# Study questions on a nanobody for a DUF4258 domain-containing protein

The target is a DUF4258 domain-containing protein from Micrococcaceae, possibly one domain of a longer sequence. The binder is a nanobody, numbered sequentially along the chain shown. Structures and outcomes here all come from computer prediction; no assay has measured any of them.

Target sequence: MELKISSHALSRIQQRGISEQQVNEVFTEHRRLMSYESKDAAGRWVYMVEIGERKLMVVTFPAIEDAAPNATITVITAYWH

Starting nanobody: EVQLVESGGGLVQAGGSLRLFCAASGFLPPNRVAAWLRQAPGKRREWVALILPGGSTDYADSVKDRFTISRDNAKNTVSLQMNSLKPEDTAIYFCARKDSRRKQLWGQGTQVTVSS

Predicted structure:
């Protein structure tokens, strides 16, 4: 499974002090503290990911749990809690 | 299948307090991540409070120092004490917990309405 991040989205994410490596931690199951579907955008999911002492919010489409094993997961945005 | 049931919601005046409870209809592993989330009309669902397996807690900035999440491992319940309530706290509140397979479960939600 892979993340897809547009160059536009990645630029905004990096301006918030978030590396692409940190965003990739959304695939690490034990770091995913909680998740929920965004009601305002069907199929988008929000993951709270533990990064050291901080919590990173990663918004994806589709849900990681719904994706095929070789699917690409699109990162819509990410931000620190 | 285990279901979560929230209770304790209702109508309260600004400045008031409410305590929400989250019960499970069957066995869930105690001492795992639990959370409260909320959704106001026309807004996105947002997390409110989190309690980790070690007992440490975290809160959204908008509720910090007013809300307290707690867990009773003996009763296998999670609760949310909400003090100094404001009209902007009006929302449906949801409990989220992990089951034995680490799948996240949700309750049906409980309405909290804060009048000015």
């Amino acid at each position: 499974m892979e993340l897809k991040i547009s160059s536009h989205a990645l630029s905004r994410i990096q301006q918030r002090g978030i590396s692409e490596q940190q965003v990739n931690e959304v695939f690490t199951e034990h770091r995913r503290l909680m998740s929920y579907e965004s009601k305002d955008a069907a199929g988008r999911w929000v993951y709270m990911v533990e990064i050291g002492e901080r919590k990173l919010m990663v918004v994806t489409f589709p849900a990681i749990e719904d994706a095929a094993p070789n699917a690409t997961i699109t990162v819509i945005t990410a931000y620190w809690h | 299948e285990v279901q979560l049931v929230e209770s304790g919601g209702g109508l309260v005046q600004a400045g008031g307090s409410l305590r929400l409870f989250c019960a499970a209809s069957g066995f869930l592993p105690p001492n795992r991540v639990a959370a409260w989330l909320r959704q106001a009309p026309g807004k996105r669902r947002e997390w409110v409070a989190l309690i980790l397996p070690g007992g440490s807690t975290d809160y959204a900035d908008s509720v910090k120092d007013r809300f307290t999440i707690s867990r009773d491992n003996a009763k296998n319940t999670v609760s949310l004490q909400m003090n100094s309530l404001k009209p902007e706290d009006t929302a449906i509140y949801f409990c989220a917990r992990k089951d034995s397979r680490r799948k996240q479960l949700w309750g049906q939600g409980t309405q909290v309405t804060v009048s000015s």

In the starting model, the nanobody lies against the target's strands. Its Ala35, Leu37 and Trp47 pack on target Met34, and its Val33 and Leu52 on target Leu33. Binder Asp58 forms a salt bridge with target Lys55. In CDR3, the Gln104 side chain hydrogen-bonds to the backbone of target Ser35. This design is the first reference, and a mutant replaces it only when predicted to bind better.

1. Is the mutant with A35F and L52F better, worse or the same as the reference for binding the target? In the reference, Ala35 packs on target Met34 and Leu52 on target Leu33. Worse, by prediction, so the reference stays. The model gives no reliable placement for either new ring. Phe is much larger than Ala, so crowding at 35 is a plausible cause, but the swaps are not separated.

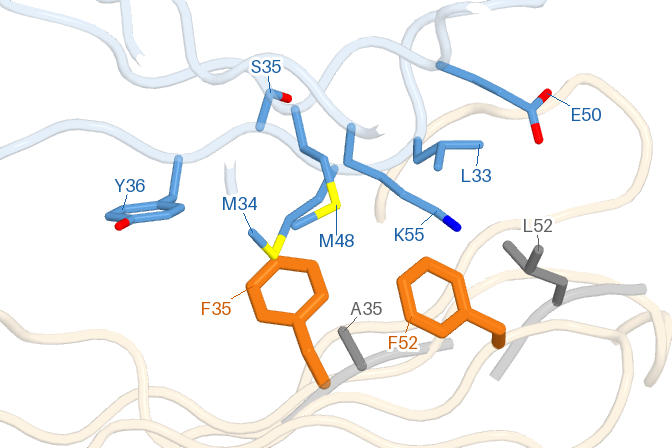
Close-up of A35F and L52F, with the old side chains gray, the new ones orange and target residues, including Leu33, Met34 and Lys55, blue. Each close-up shows one of several predicted models, with close polar atoms joined by dashes; the text counts only contacts that most of the models share.

2. True or false: with L52F and K98R, the nanobody no longer binds the target as well as the reference? Leu52 packs on target Leu33, while Lys98 only grazes target Arg32 and Leu33. True; weaker binding is predicted, and the reference is kept. The mutant's contacts cannot be read with confidence. K98R keeps the positive charge, so a change of charge does not explain the result.

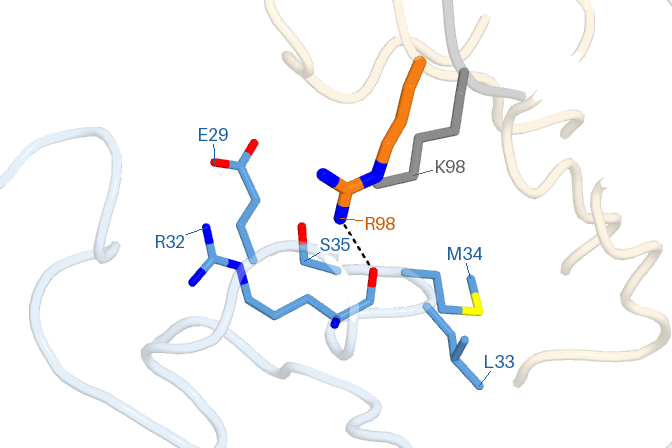
Close-up of K98R, with target Glu29, Arg32, Leu33, Met34 and Ser35 drawn.

3. Thinking about L50V with Y59I: worth it? Leu50 packs on target Lys55, and Tyr59 lightly touches target His81. Probably not; binding is predicted to fall, and the reference is unchanged. No dependable new contacts emerge. Val is smaller than Leu and Ile lacks Tyr's aromatic ring, so either swap may cost contact.

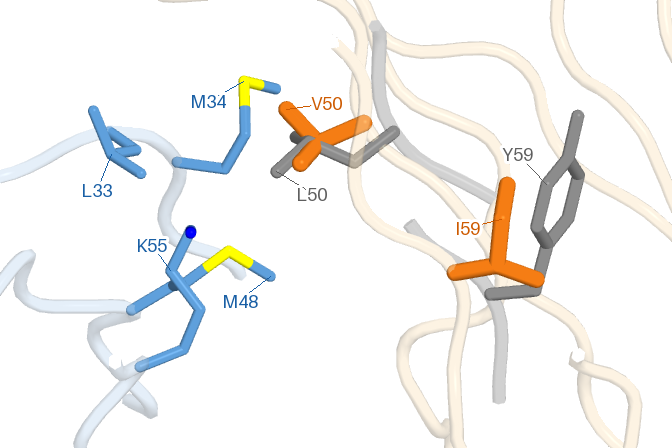
Close-up of L50V and Y59I, with target Leu33, Met34, Met48 and Lys55 drawn.

4. Would the mutant with S100T and R102W be preferred over the reference for engaging the target? Ser100 has no steady contact with the target, and Arg102 just brushes target Glu29. Yes, it is predicted to bind better, and both swaps enter the reference. Trp102 now packs on target Glu29 and His30, and the Lys98 side chain hydrogen-bonds to the backbone of target Arg32. Arg44 loses its packing on target Asp40. The broad aromatic ring probably offers more contact surface than Arg did, though S100T came with it.

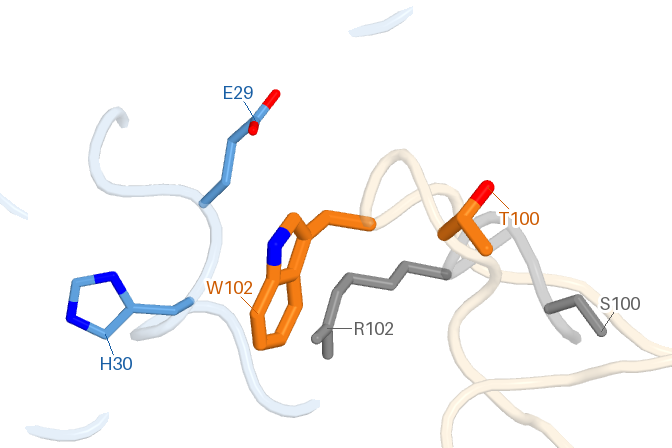
Close-up of R102W and S100T beside target Glu29 and His30.

5. Does combining V33W, L52T and W102L sacrifice binding strength? Val33 and Leu52 both pack on target Leu33, and Trp102 on target Glu29 and His30. Yes, a large loss is predicted, and the reference holds. The new side chains have no trustworthy positions. Replacing Trp102 with Leu removes an aromatic surface, which may contribute, but three swaps share the blame.

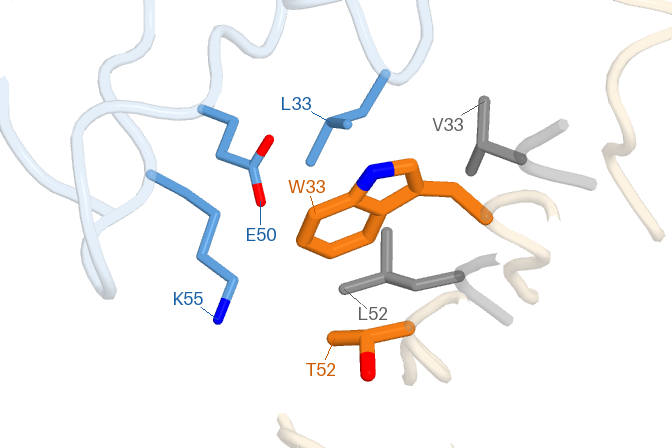
Close-up of V33W and L52T, with target Leu33, Glu50 and Lys55 drawn.

6. How does the mutant with L50F, L52F and D58G compare with the reference: better, worse or the same? Leu50 packs on target Met34, Met48 and Lys55, Leu52 packs on target Leu33, and Asp58 is salt-bridged to target Lys55. Worse, according to the prediction, so nothing is carried forward. The mutant's interface is unresolved. Gly58 has no charge to pair with Lys55, a likely but unisolated part of the loss.

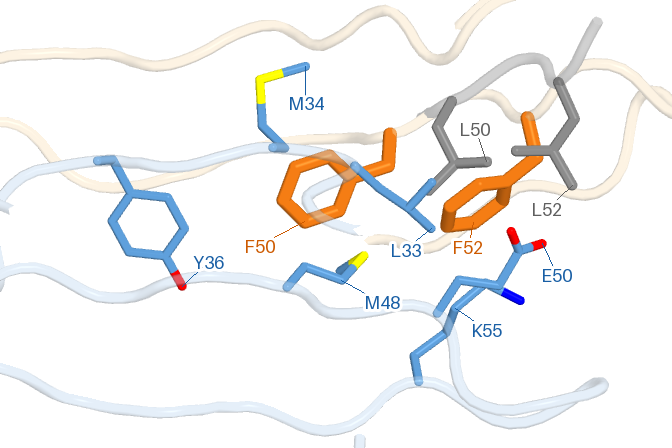
Close-up of L50F and L52F, with target residues including Leu33, Met34, Met48 and Lys55 drawn.

7. True or false: R101G and Q104M together leave the nanobody binding less well than the reference? Arg101 barely reaches target Glu29, while the Gln104 side chain hydrogen-bonds to the backbone of target Ser35. True, and by a wide margin in the prediction; the reference remains. No clear contacts can be assigned to the mutant. The Met side chain cannot replace Gln's hydrogen bond, but whether that drives the loss is unresolved.

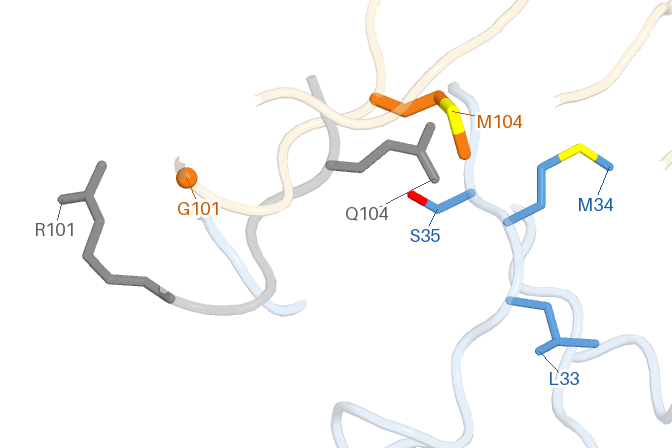
Close-up of Q104M and R101G, with target Leu33, Met34 and Ser35 drawn.

8. Are A35E, D58W and W102F worth making together? Ala35 packs on target Met34, Asp58 pairs with target Lys55, and Trp102 packs on target Glu29 and His30. Probably not; predicted binding drops far below the reference, which stands. The model cannot settle the new contacts. D58W removes the negative charge facing Lys55, a plausible contributor among three.

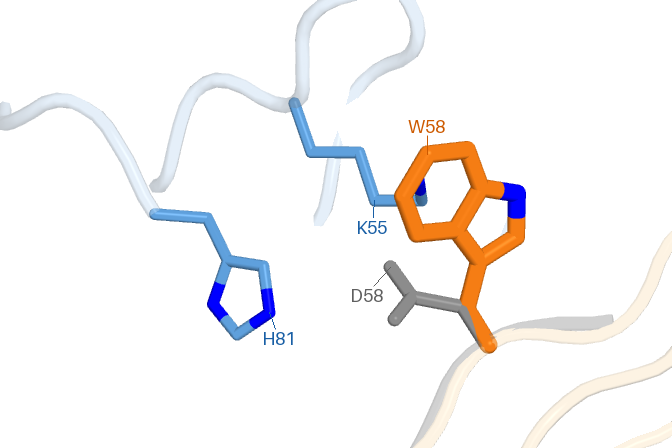
Close-up of D58W near target Lys55 and His81, with the mutant laid onto the earlier design's pose.

9. Would P30S, L50I and R101G make a mutant preferable to the reference? Pro30 has no steady contact, Leu50 packs on target Met34, Met48 and Lys55, and Arg101 barely meets target Glu29. Yes, better binding is predicted, and all three swaps join the reference. Ile50 keeps only the Met34 packing. Elsewhere, Arg45 packs on target Lys39 and pairs backbone to backbone with target Ser38, and Tyr59's backbone hydrogen-bonds to target His81. Trp102 loses His30. These gains may outweigh the losses, but no single swap can claim them.

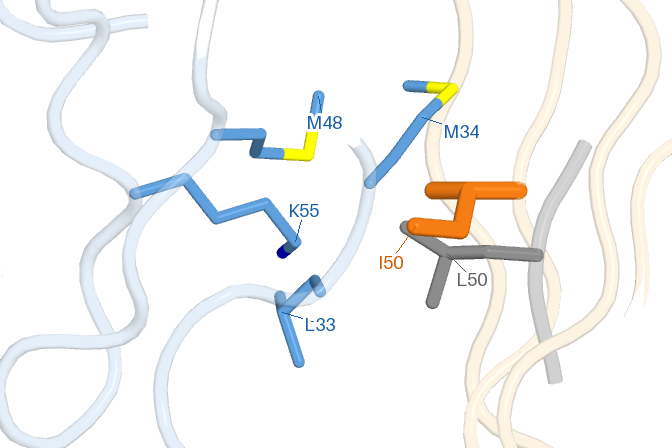
Close-up of L50I, with target Leu33, Met34, Met48 and Lys55 drawn.

10. Is binding strength sacrificed by I50V, L52I and K98R? Ile50 packs on target Met34, Leu52 on target Leu33, and Lys98 sits lightly against target Arg32 and Leu33. Yes, heavily, in the prediction, and the reference does not change. The mutant has no confident interface to inspect. All three swaps are chemically mild, so the contacts offer no firm explanation.

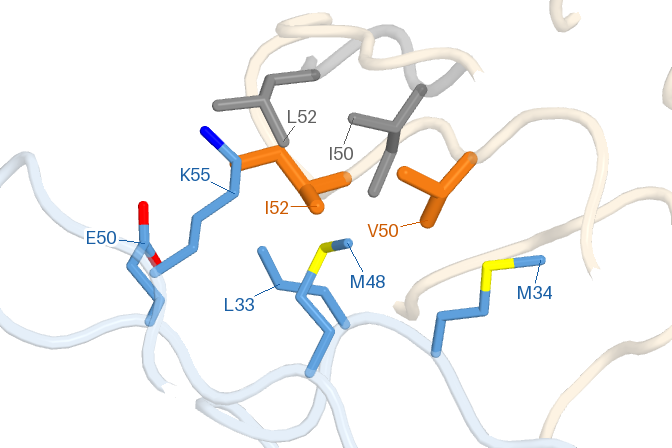
Close-up of I50V and L52I, with target Leu33, Met34, Met48, Glu50 and Lys55 drawn.

11. Is the mutant with A34S and Q104M better, worse or the same as the reference? Ala34 has no steady target contact; Gln104 packs on target Met34 and its side chain hydrogen-bonds to the backbone of target Ser35. Better, the prediction says, and both swaps are adopted. Met104 keeps the Met34 packing without the hydrogen bond, and Trp102 packs on target Glu29 again. A nonpolar side chain probably suits Met34, although A34S is not tested separately.

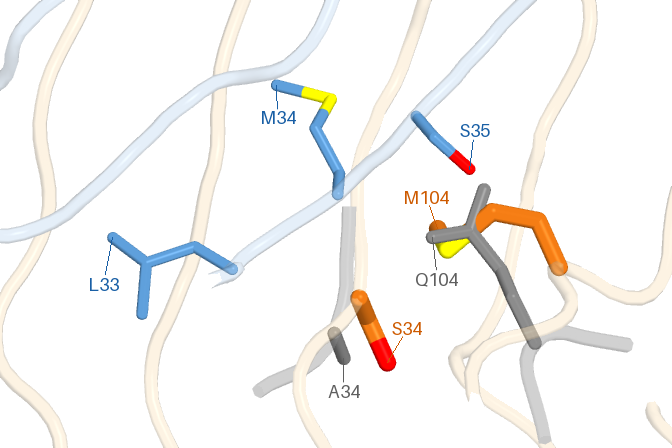
Close-up of Q104M and A34S, with target Leu33, Met34 and Ser35 drawn.

12. True or false: with L28I and D99R, the nanobody no longer matches the reference's binding? Neither Leu28 nor Asp99 steadily touches the target. False; it is predicted to bind better, and the reference takes both swaps. Arg99 comes just within reach of target Glu29. The Lys98 side chain hydrogen-bonds to Glu29's backbone, Gly101's backbone bonds to target Arg32, and Val33 packs on target Leu33, while Trp102 gives up Glu29. Replacing an acidic residue with a basic one near Glu29 may help through charge.

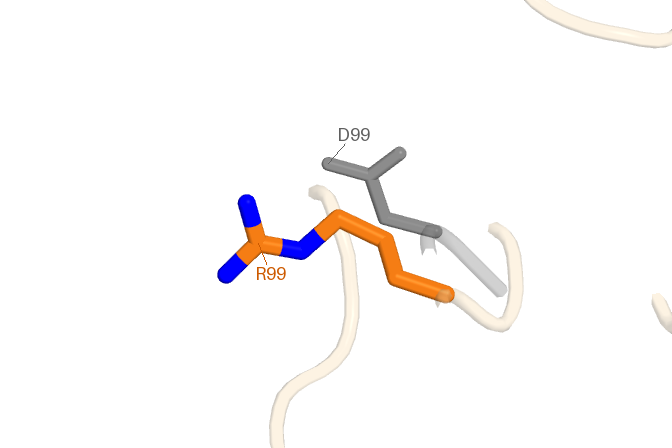
Close-up of D99R, where no target residue is close enough to be drawn.

13. Thinking about R99S with M104N: a good idea? Arg99 lightly touches target Glu29, and Met104 packs on target Met34. Probably not; a large fall in binding is predicted, and the reference survives. Asn104 still packs on Met34 and its side chain hydrogen-bonds to Ser35's backbone, but Ser99 touches nothing steadily. Arg45 loses its backbone pairing with target Ser38, and Trp47 its packing on target Met34 and Tyr36. The recovered hydrogen bond apparently does not pay for those losses.

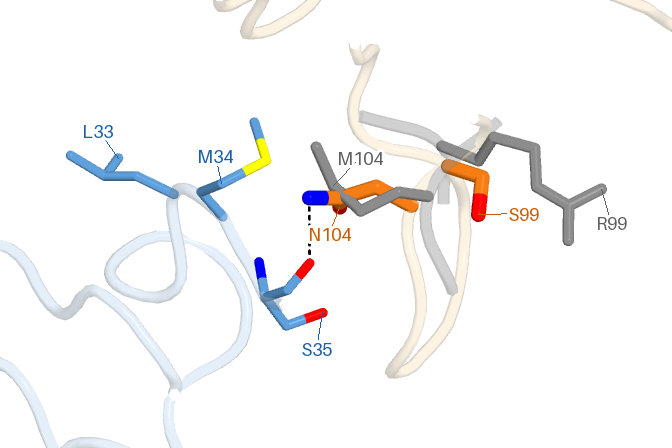
Close-up of M104N and R99S, with target Leu33, Met34 and Ser35 drawn.

14. Would T100S and W102R be preferred over the reference? Thr100 barely contacts target Glu29. Trp102 packs on target Phe27, Arg32, Tyr47, Ile64 and Glu65, and its backbone hydrogen-bonds to target Ser35. No, the reference is predicted to bind far better and stays. The mutant's contacts are too uncertain to describe. Arg lacks Trp's aromatic surface and brings a positive charge near target Arg32, a likely penalty.

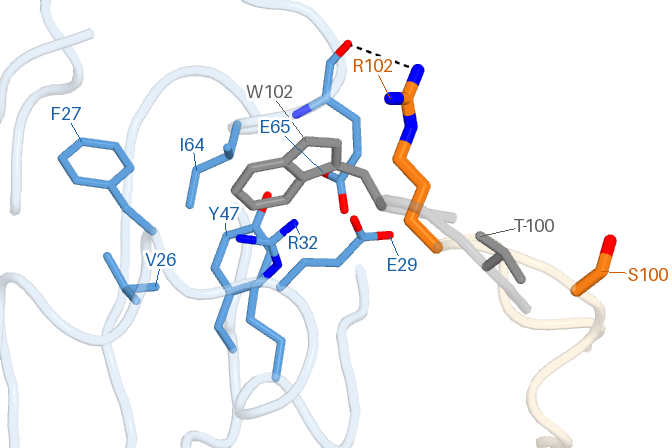
Close-up of W102R and T100S, with target residues including Phe27, Arg32, Tyr47 and Ile64 drawn.

15. Does the combination of L52F, Y59I and K98L cost binding strength? Leu52 lightly touches target Leu33 and Glu50, Tyr59's backbone hydrogen-bonds to target His81, and the Lys98 side chain does so to the backbones of target Glu29 and Arg32. Yes, a severe cost is predicted, so the reference is retained. The new arrangement is unclear. Leu98 cannot form Lys98's side-chain hydrogen bonds, one probable factor among the three swaps.

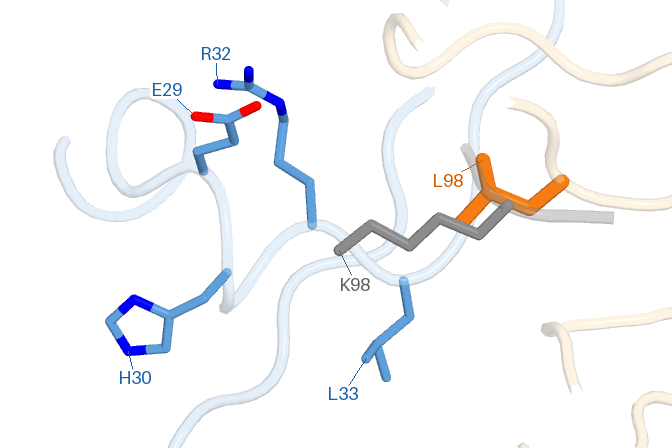
Close-up of K98L, with target Glu29, His30, Arg32 and Leu33 drawn.

16. With Y59T and M104R, is the mutant better, worse or the same? Tyr59's backbone bonds to target His81, and Met104 packs on target Met34. Much worse, as predicted, and the reference is untouched. No reliable new contacts are available. Arg104 puts a charge where a nonpolar side chain met Met34, a plausible mismatch, with Y59T possibly adding to it.

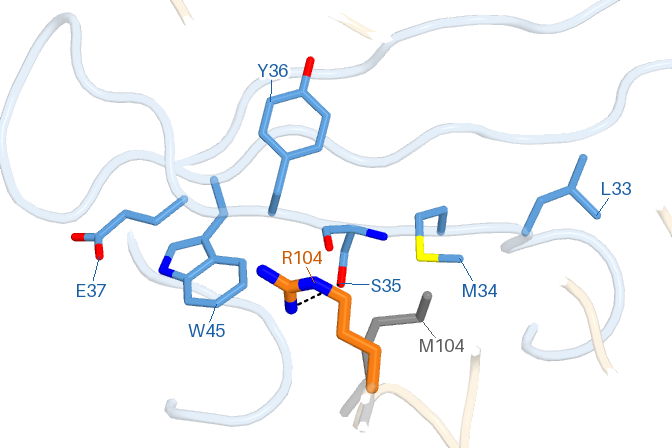
Close-up of M104R, with target residues including Leu33, Met34, Ser35 and Tyr36 drawn.

17. True or false: T100S and G101R weaken binding relative to the reference? Thr100 barely meets target Glu29, and Gly101's backbone hydrogen-bonds to target Glu29 and Arg32. True; the predicted loss is large, and the reference remains. Arg101 gains a salt bridge with Glu29, yet Gly101's backbone bonds vanish, as do Lys98's bond to Glu29, Val33's packing on target Leu33 and Trp102's on target Tyr47. The bulk of Arg at 101 may disturb this neighborhood.

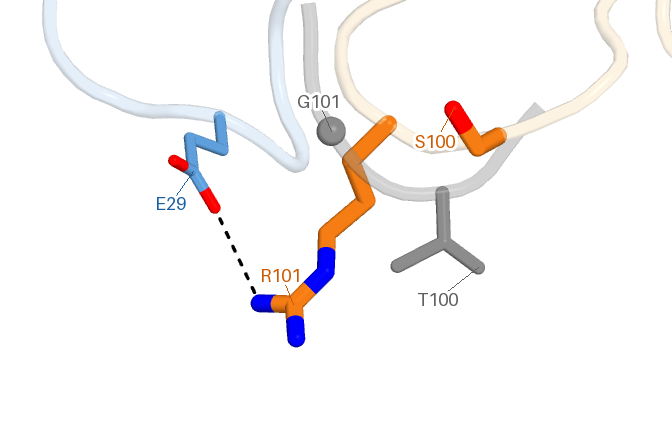
Close-up of G101R and T100S beside target Glu29.

18. Is it worth pairing G101R with W102F? Gly101 supplies backbone bonds to target Glu29 and Arg32; Trp102 packs on target Phe27, Arg32, Tyr47, Ile64 and Glu65. Probably not; binding is predicted to fall far, and the reference is kept. Arg101 makes no steady contact, and Phe102 packs only on Glu29. Phe is aromatic but smaller than Trp, so it may cover too little, though G101R is also present.

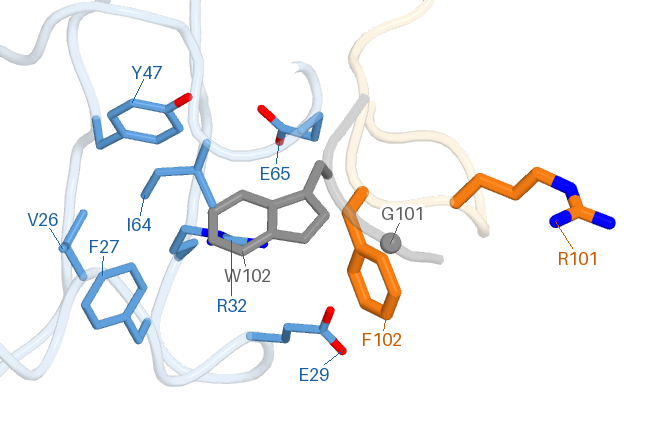
Close-up of W102F and G101R, with target residues including Phe27, Glu29, Tyr47 and Ile64 drawn.

19. Would W102R and M104Q be the better choice for engaging the target? Trp102 has the same broad packing, and Met104 packs on target Met34. No, the reference is predicted to bind far better. Gln104 hydrogen-bonds through its side chain to Ser35's backbone, and new salt bridges link Arg44 to target Asp40 and Lys103 to target Asp66. Arg102, however, has no steady contact, and Arg45's pairing with target Ser38 is lost. Losing the Trp surface probably outweighs the added polar contacts.

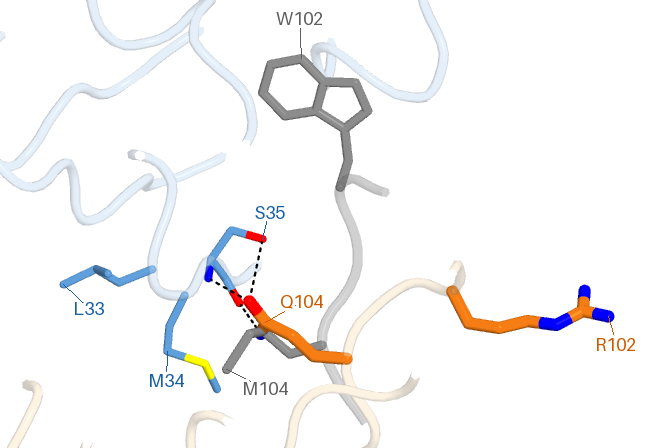
Close-up of W102R and M104Q near target Leu33, Met34 and Ser35, with the old binder laid onto the new pose.

The overall best is therefore the mutant from question 12, predicted to bind far better than the starting design. It carries L28I, P30S, A34S, L50I, D99R, S100T, R101G, R102W and Q104M.

Final nanobody: EVQLVESGGGLVQAGGSLRLFCAASGFIPSNRVSAWLRQAPGKRREWVAIILPGGSTDYADSVKDRFTISRDNAKNTVSLQMNSLKPEDTAIYFCARKRTGWKMLWGQGTQVTVSS

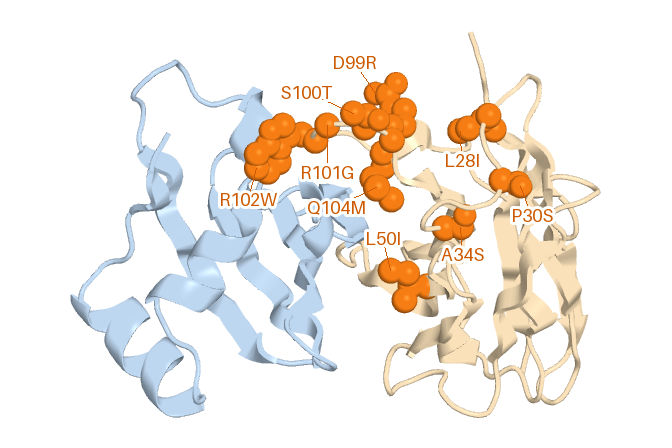
The whole final complex, with the target pale blue, the binder pale orange and the side chains that differ from the start shown as orange spheres.

What does this target want from a binder? The predictions favor a large aromatic residue at binder position 102, where Trp packs across target Phe27, Arg32, Tyr47, Ile64 and Glu65. Leu, Phe and Arg there all accompany large predicted losses, always alongside other swaps. Beside it, they favor Gly101, whose backbone bonds to target Glu29 and Arg32, and Lys98, whose side chain does the same. Both Arg and Leu at 98 appear only in losing combinations.

Against target Met34, the predictions favor small Ala35, Ile50 and nonpolar Met104. Position 104 depends on context: Q104M appears in a losing pair and later in a winning one. Asn, Gln and Arg fare badly there in the later reference, even when a hydrogen bond to Ser35 returns. Leu52 is best left alone, since Phe, Thr and Ile all occur in losing mutants. Asp58 is worth keeping for its charge pairing with target Lys55, and Tyr59 for want of any successful replacement. Framework residues Leu37, Arg45, Trp47 and Trp106 also line the modelled interface, but no swap tests them.

The main things to avoid are bulk at 35, loss of the negative charge at 58, and trading the Trp102 surface for new polar contacts. Because every mutant combines swaps, these remain predicted preferences, not proven single-residue effects.